Tuning a nanobody against an Actinoallomurus SH3 domain-containing protein

The target is an SH3 domain-containing protein from Actinoallomurus.

Target sequence, possibly a single domain of the protein: MAGSLLTAAPGHASVKPLTVGECNSCSCSHQNLDGRTGYLTATAVVRGGPEGACSYVSNEQNHPYMVYYCYVVNKYGNTWTYGRVSSGGGYIYGWVWDGHLSGDGSNKPCNE

Starting nanobody sequence: QVQLQESGGGLVQAGGSLRLSCAASGTLSNVRSMGWYRQAPGKERELVAGIFKRDYLVYADSVKGRFTISRDNAKNTVYLQMNSLKPEDTAVYYCAVRILLSEEYGTRKDYWGQGTQVTVSS

A model of the two together, with the target as the first chain:
């Protein structure tokens, strides 16, 4: 896995171990572990972290396709998927609340 | 229509144990998550323990090592075993279940129990 020494691998004494499938902040490790393609089922904001208070990336009104990478559970018990959103002829990367994603988002927890 | 019935709450002394049960009345299919949440007065409702996609278990840090979530799929029941209870565990505990009504569209339905009071005396 790219970044596994920082996102999944032990042995970096100055870096906290990654929590599998959990993130309670706006700065969350992720990896492309799933790869399934889905789509946004509603107008949704792509964010920099897995909760509504996290930074804005984009507002996606056209129900674009998204490649799901992995998901986390936040402190509210909501699941959010990180992935690659097809937007405007290019790609946007970020977190989307699973309630706005086909198939309930990714089935692979991040940092697995 | 599904209703969730919680049981097992009550008053217990610190260091004690309780076992909460949440039984679903009706048919559950395509369950995506099952879990326990709690809310103390003046605080946000928080996840205590949950069973998420692909049966991944998540516990709040404050309860790890003390609480255990489990389920009995034949009975449509989820359990929370609470050991080594502390006064700060005092809250109303809610059971919640999320199902997927439409795989293609990702349509979800959340069911919540009425809540059961847990009070831990010092």
């Amino acid at each position: 896995m790219a970044g596994s020494l920082l996102t999944a691998a032990p042995g970096h004494a100055s870096v906290k171990p990654l929590t599998v499938g959990e993130c309670n902040s706006c700065s969350c490790s992720h990896q492309n572990l799933d790869g399934r393609t889905g789509y946004l089922t509603a107008t949704a904001v792509v964010r920099g972290g897995p909760e509504g208070a996290c930074s804005y990336v984009s507002n996606e009104q056209n129900h674009p396709y998204m490649v799901y990478y992995c998901y986390v559970v936040n402190k509210y018990g909501n699941t959010w998927t990180y992935g690659r959103v097809s937007s405007g002829g290019g790609y946007i990367y970020g977190w989307v609340w699973d309630g706005h994603l086909s198939g309930d988002g990714s089935n692979k927890p991040c940092n697995e | 229509q599904v209703q969730l019935q919680e049981s097992g709450g009550g008053l217990v002394q610190a260091g004690g144990s309780l076992r909460l049960s949440c039984a679903a009345s009706g048919t559950l299919s395509n369950v995506r998550s099952m879990g326990w949440y709690r809310q103390a007065p003046g605080k946000e409702r928080e996840l205590v323990a949950g069973i998420f996609k692909r049966d991944y278990l998540v516990y709040a840090d404050s309860v790890k090592g003390r609480f255990t979530i489990s389920r009995d799929n034949a009975k449509n029941t989820v359990y929370l075993q609470m050991n080594s209870l502390k006064p700060e565990d005092t809250a109303v505990y809610y059971c919640a279940v999320r199902i997927l009504l439409s795989e293609e569209y990702g349509t979800r339905k959340d069911y919540w129990g009425q809540g059961t009071q847990v009070t831990v005396s010092s």

Nothing here has been tested at the bench; the structures and all effects on binding are a model's predictions.

What happens when the starting binder takes F52→H and Y56→K in CDR2, with E103→Q and G106→L in CDR3? The set is predicted to impair binding severely, so the starting design remains the incumbent. In that design, F52 rests on target V73 and T79, Y56 lies against target P109, E103 shares a backbone hydrogen bond with target G103, and G106 skims the target loop from L101 to D104. The variant has no reliable pose, perhaps because polar side chains replace two aromatic packing surfaces.

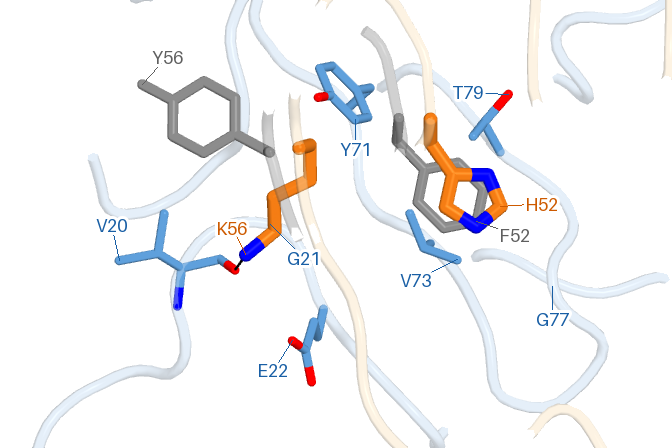
Binder Y56→K and F52→H near target V20, E22, V73 and T79, with old side chains gray, new ones orange and target residues blue. Only one of the repeated predictions is pictured each time, with dashes for its possible hydrogen bonds; some don't hold up in repeat predictions, and the text doesn't count them.

How does the binder fare with F52→L and G106→Y? This pair is predicted to diminish binding greatly and is dropped. The variant cannot be placed with confidence. Leucine stays hydrophobic but lacks the flat ring that covers target V73 and T79, while tyrosine may crowd the loop that glycine only brushes.

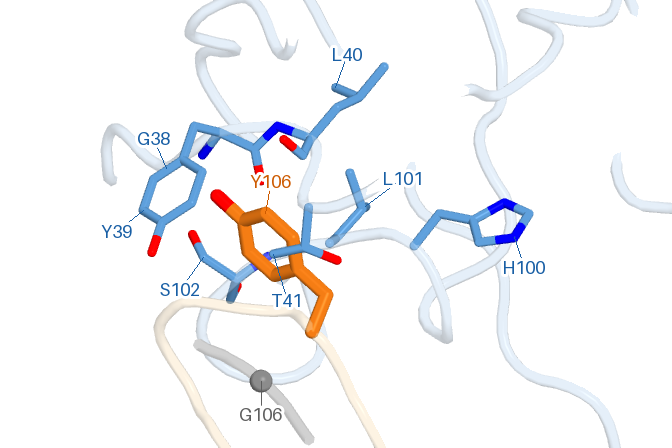
Binder G106→Y, overlaid on the incumbent's pose, near target Y39, T41 and L101.

What if F52→L comes with L100→F, Y105→G and R108→N in the binder's CDR3? Predicted binding falls sharply, and the incumbent stays. Originally L100 touches target D104, Y105 grazes target Y39, T41 and S102, and R108 lies on target D98 and G99 while forming a salt bridge with D104. Asparagine cannot supply that charge, but with four substitutions and no dependable pose, the cause is uncertain.

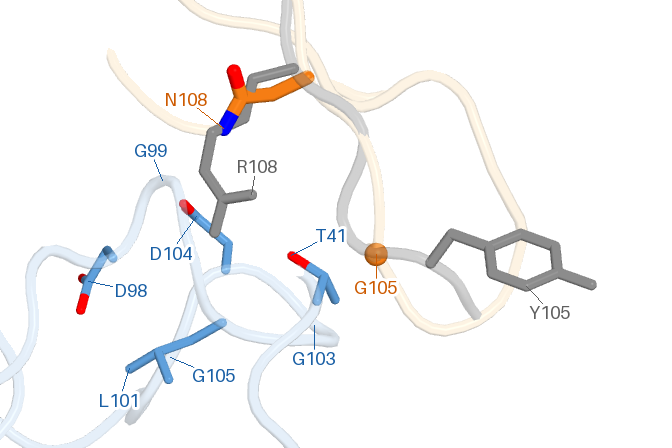
Binder R108→N and Y105→G, overlaid on the incumbent's pose, near target T41, D98, G99 and D104.

What do R54→K in CDR2 and G106→E do to the binder? They are predicted to impair binding heavily, and neither is kept. R54 leans on target N107, and lysine preserves its charge. No convincing pose emerges, but glutamate seems the likelier culprit, since it adds bulk and negative charge near the target's acidic D98 and D104.

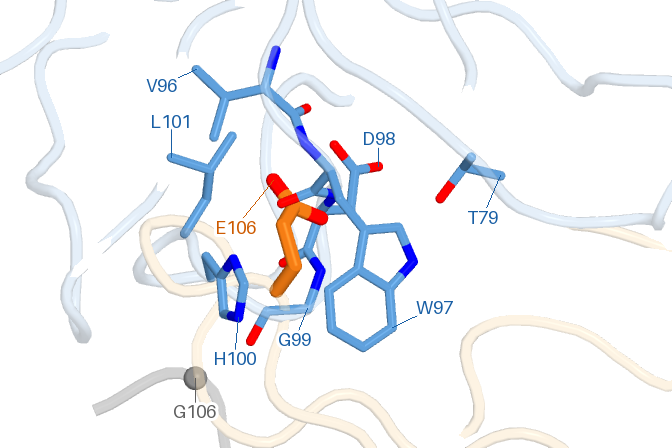
Binder G106→E, overlaid on the incumbent's pose, near target W97, D98, G99 and L101.

How about G106→S with R108→Y in the binder's CDR3? Together they are predicted to boost binding greatly, making this variant the incumbent. Where glycine made only glancing contact, serine sits against target G99 and hydrogen bonds to the backbone of target L101 and D104. Tyrosine trades arginine's salt bridge to target D104 for a hydrogen bond, bonds to the backbone of G99 and packs against W97. Both hydroxyl-bearing side chains appear to suit this polar loop, though their contributions cannot be separated. Elsewhere, binder L57 gains a backbone hydrogen bond with target L18, while binder K64 loses its salt bridge to target E22.

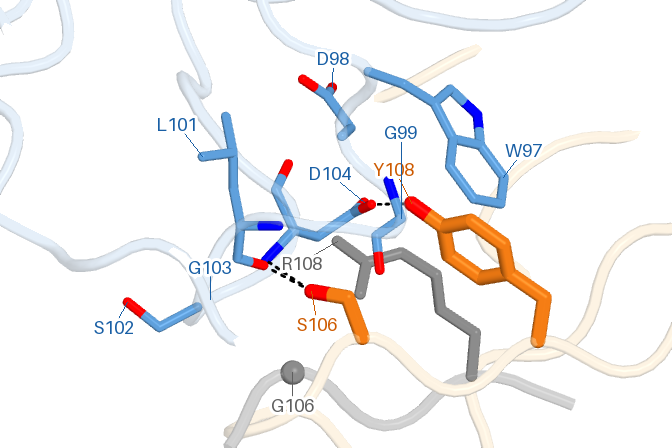
Binder R108→Y and G106→S beside target W97, G99, L101 and D104.

What follows from F52→P and R54→S in the binder's CDR2? A large loss of binding is predicted, and the incumbent holds. Its F52 covers target V73, G77 and T79, and its R54 meets target N107. The variant finds no settled position, possibly because both replacements offer less surface and proline also constrains the backbone.

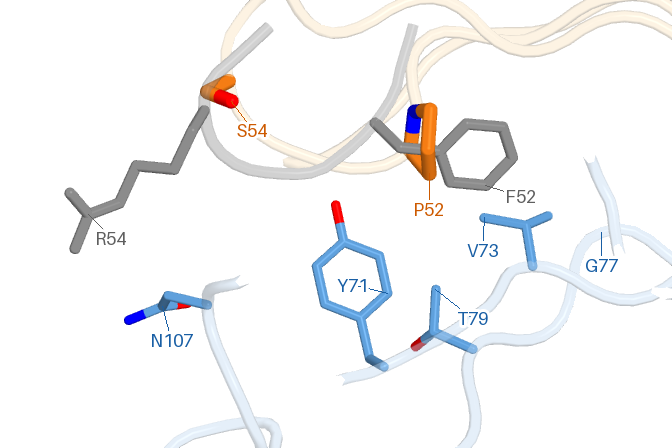
Binder F52→P and R54→S, overlaid on the incumbent's pose, near target V73, T79 and N107.

How does the binder respond to V58→R in CDR2 with Y108→N? The pair is predicted to diminish binding sharply and is discarded. V58 nestles against target E22 and V73. Arginine might in principle pair with that glutamate, but no trustworthy pose supports the idea. It may be too long for the site, while asparagine gives up the ring that meets target W97.

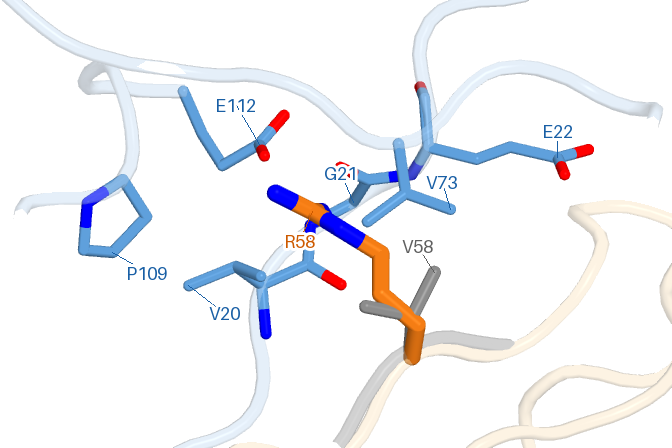
Binder V58→R, overlaid on the incumbent's pose, near target V20, E22 and V73.

What if the same binder positions take V58→L and Y108→H? These are predicted to impair binding severely too, leaving the incumbent in place. Although leucine remains hydrophobic and histidine aromatic, the pose is uncertain. Shape may matter, either valine's compact fit against target V73 or tyrosine's reach to target G99 and D104.

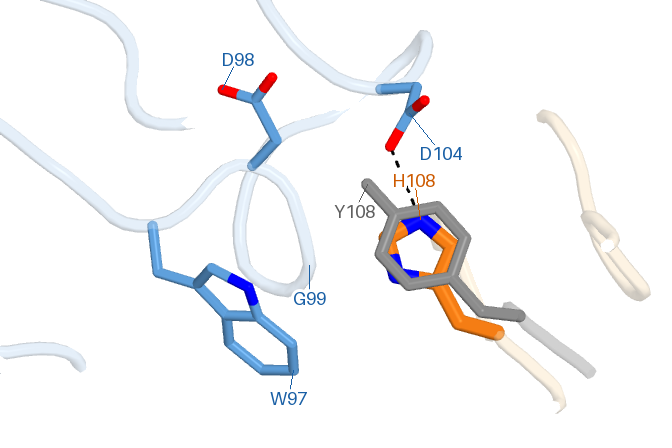
Binder Y108→H beside target W97, D98, G99 and D104.

What is the effect of R98→Y and E104→K in the binder's CDR3? Predicted binding drops steeply, so both are set aside. In the incumbent, R98 hydrogen bonds to target N78 and E104 to target Y39. A rigid ring and a reversed charge could disturb those bonds, but the variant gives no firm pose to check.

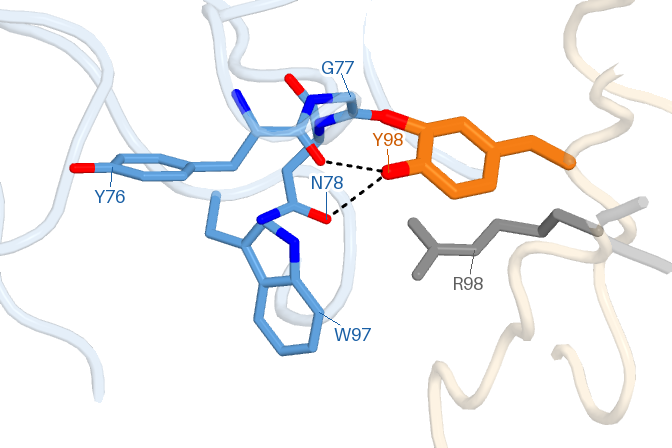
Binder R98→Y near target Y76, N78 and W97.

Where do F52→N and R54→H take the binder? They are predicted to diminish binding greatly and are not carried forward. No reliable complex results. Small, polar asparagine is plausibly a poor substitute for phenylalanine against target V73, although histidine may also disturb the contact with target N107.

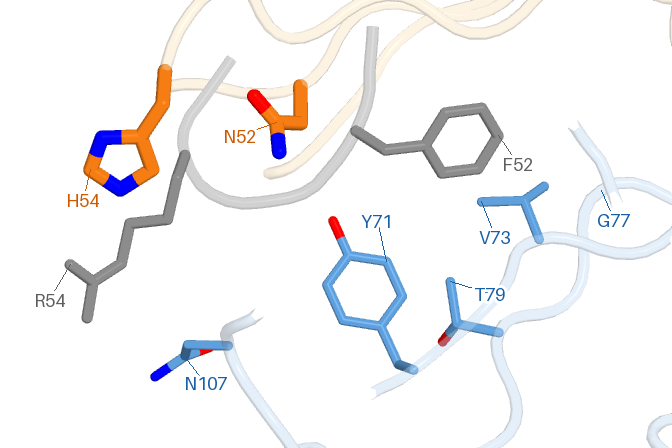
Binder F52→N and R54→H, overlaid on the incumbent's pose, near target V73, T79 and N107.

What comes of K53→G in the binder's CDR2 together with E103→K? The trial is predicted to impair binding heavily, and the incumbent stands. K53 lies along target Y71 and T79, forms salt bridges with target D98 and D104, and hydrogen bonds to the target backbone at D104 and S106. Glycine has no side chain for this work, which may explain why the variant lacks a clear pose. E103 binds through its backbone, so its charge reversal is harder to judge.

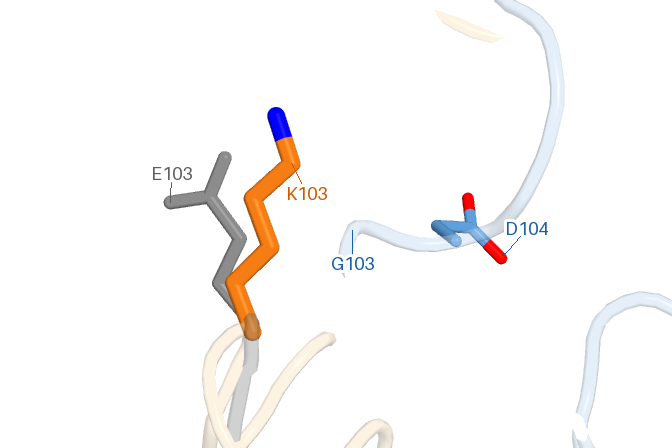
Binder E103→K, overlaid on the incumbent's pose, near target G103 and D104.

And if the binder takes R54→E with E103→Y? This combination is predicted to improve binding and becomes the incumbent. Tyrosine keeps the backbone hydrogen bond with target G103, now packs against that glycine and adds a hydrogen bond to target R36. E54 hardly reaches target N107, where arginine used to rest. The contacts point to tyrosine as the source of the gain, but the trial does not isolate it.

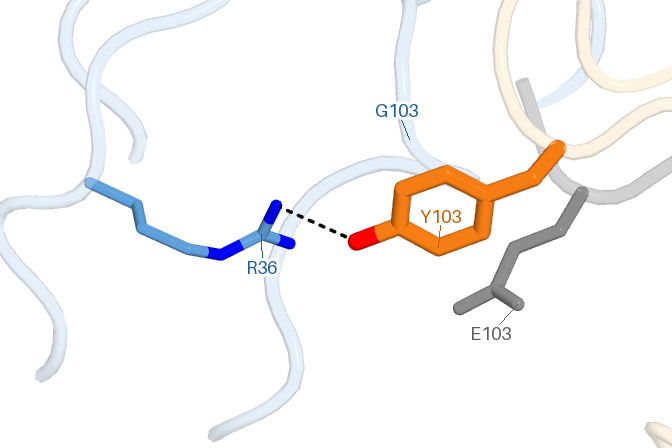
Binder E103→Y beside target R36 and G103.

How do K53→P and Y103→N affect the binder? They are predicted to diminish binding sharply and are rejected. Proline touches target Y71 and N107 but loses lysine's salt bridges to D98 and D104, while asparagine makes no lasting contact. The binder shifts, and its framework residues Y37 and E44 leave target G77 and Y76. Binder R32 gains a salt bridge to target D98, apparently too little compensation.

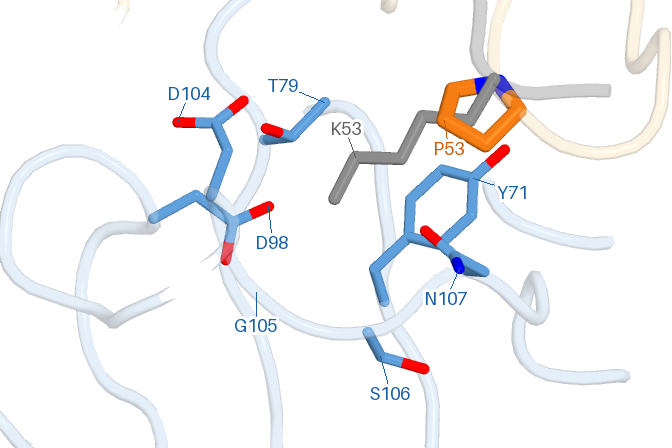
Binder K53→P among target Y71, D98, D104 and N107.

What about R32→N in the binder's CDR1, F52→M and D55→I in CDR2, and R98→K in CDR3? The four are predicted to boost binding, and all pass into the incumbent. In a shifted pose, methionine meets target V20 and V73, giving up phenylalanine's contacts with G77 and T79. Isoleucine packs against target L18, whereas aspartate scarcely touched the target, and binder Y56 gains contact with target T19 and V20. N32 replaces a salt bridge to target D104 with a hydrogen bond, binder K53 loses its own bridge to that aspartate, and K98 only grazes target N78. Better hydrophobic packing may outweigh these polar losses.

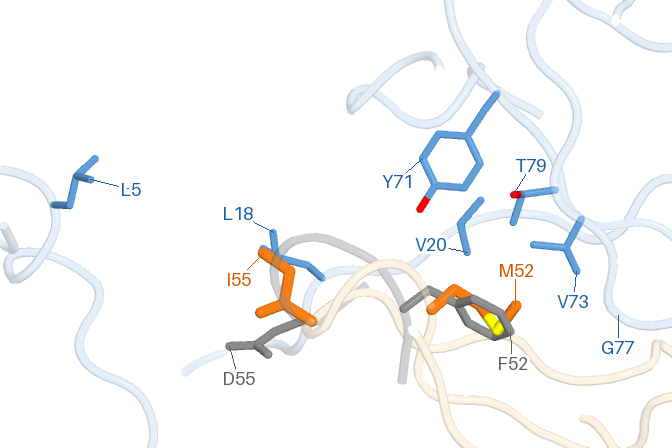
Binder F52→M and D55→I near target L18, V20, V73 and T79.

What happens with Y103→E and S106→D in the binder? Predicted binding is severely impaired, and the incumbent is retained. Its Y103 rests on target G103, though no longer bonded to R36, and its S106 bonds to the backbone of target L101 and D104. The variant has no credible pose. Aspartate cannot donate a hydrogen bond as serine does, and both new acids may be repelled by target D104.

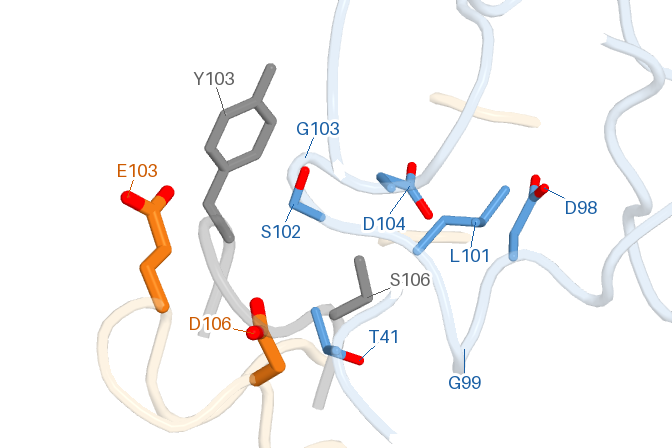
Binder S106→D and Y103→E, overlaid on the incumbent's pose, near target G99, L101, G103 and D104.

How does the binder do with the reversions N32→R, M52→F and Y103→E, plus M34→V in CDR1? The set is predicted to diminish binding and is not adopted. As the pose shifts, arginine regains its salt bridge to target D104 and bonds to T79, phenylalanine exchanges target V20 for G77 and T79, and glutamate keeps only the backbone bond to target G103. Position 34 makes no steady contact either way. Binder I55 also swaps packing on target L18 for a backbone bond, so reduced packing may account for the decline.

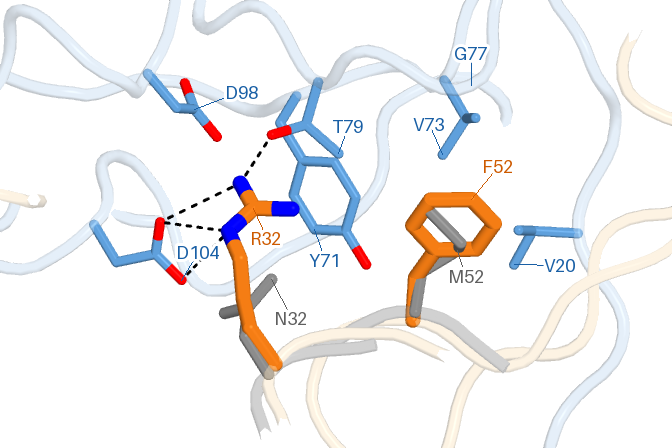
Binder M52→F and N32→R near target V20, V73, T79 and D104.

What results from V58→E, E104→H, S106→L and Y108→R in the binder? They are predicted to impair binding greatly, and none is kept. The pose is unresolved, and any of them could contribute. Glutamate brings a like charge toward target E22, where valine also meets V20 and V73. Histidine may lose the hydrogen bond to target Y39, leucine lacks serine's hydroxyl, and arginine removes the ring against target W97.

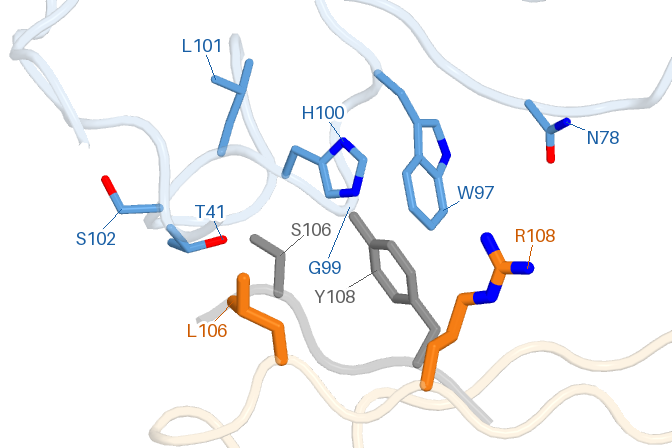
Binder Y108→R and S106→L, overlaid on the incumbent's pose, near target W97, G99 and L101.

What do Y56→D and S106→I mean for the binder? A steep fall in binding is predicted, so the incumbent remains. Y56 spans target L18, T19, V20 and P109 and bonds to the backbone of N107. The variant cannot be positioned reliably. Aspartate is probably too short and polar for that surface, and isoleucine's side chain cannot make serine's hydrogen bonds.

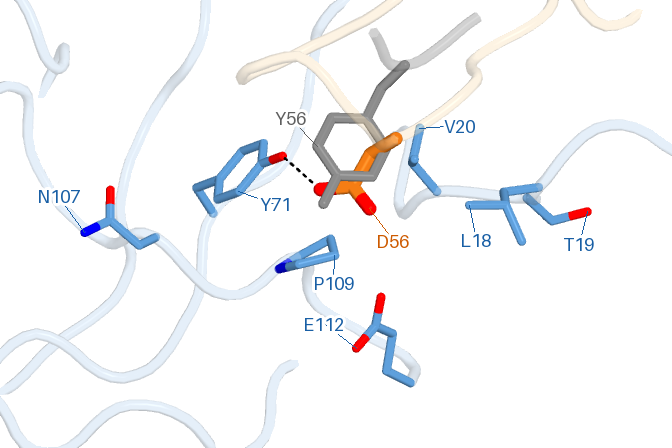
Binder Y56→D near target L18, T19, V20, N107 and P109.

The best design overall carries R32→N, F52→M, R54→E, D55→I, R98→K, E103→Y, G106→S and R108→Y, which together are predicted to improve binding greatly over the start.

Its sequence: QVQLQESGGGLVQAGGSLRLSCAASGTLSNVNSMGWYRQAPGKERELVAGIMKEIYLVYADSVKGRFTISRDNAKNTVYLQMNSLKPEDTAVYYCAVKILLSYEYSTYKDYWGQGTQVTVSS

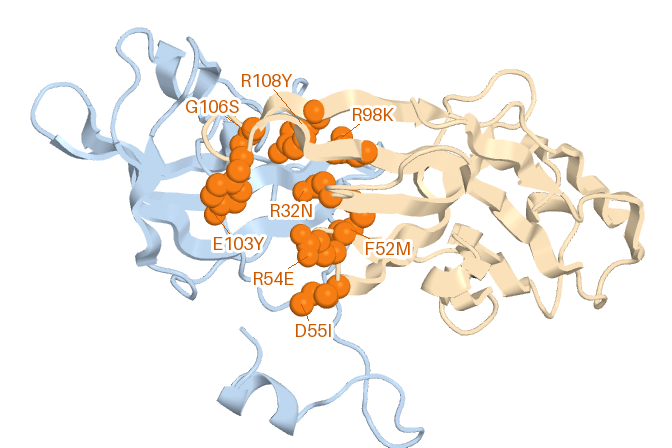
The final complex, with the target pale blue, the binder pale orange and side chains that differ from the start as orange spheres.

Against this target, the predictions favor a CDR2 with hydrophobic M52, I55, Y56 and V58 covering target L18, V20, V73 and P109, the backbone of L57 paired with target L18 and V20, and a positive K53 reaching target D98. In CDR3 they favor tyrosine at 103 against target G103, glutamate at 104 bonded to target Y39, a small hydroxyl side chain at 106 for the target's loop backbone, and tyrosine at 108 between target W97 and D104. Binder framework residues Y37, E44 and L47 support these by holding target K75 to G77.

The predictions disfavor variants with bulky or acidic residues at binder position 106, polar residues, proline or even leucine at 52, charges at 56 or 58, or no lysine at 53. Because every trial combines substitutions, each of these single-position preferences remains an inference.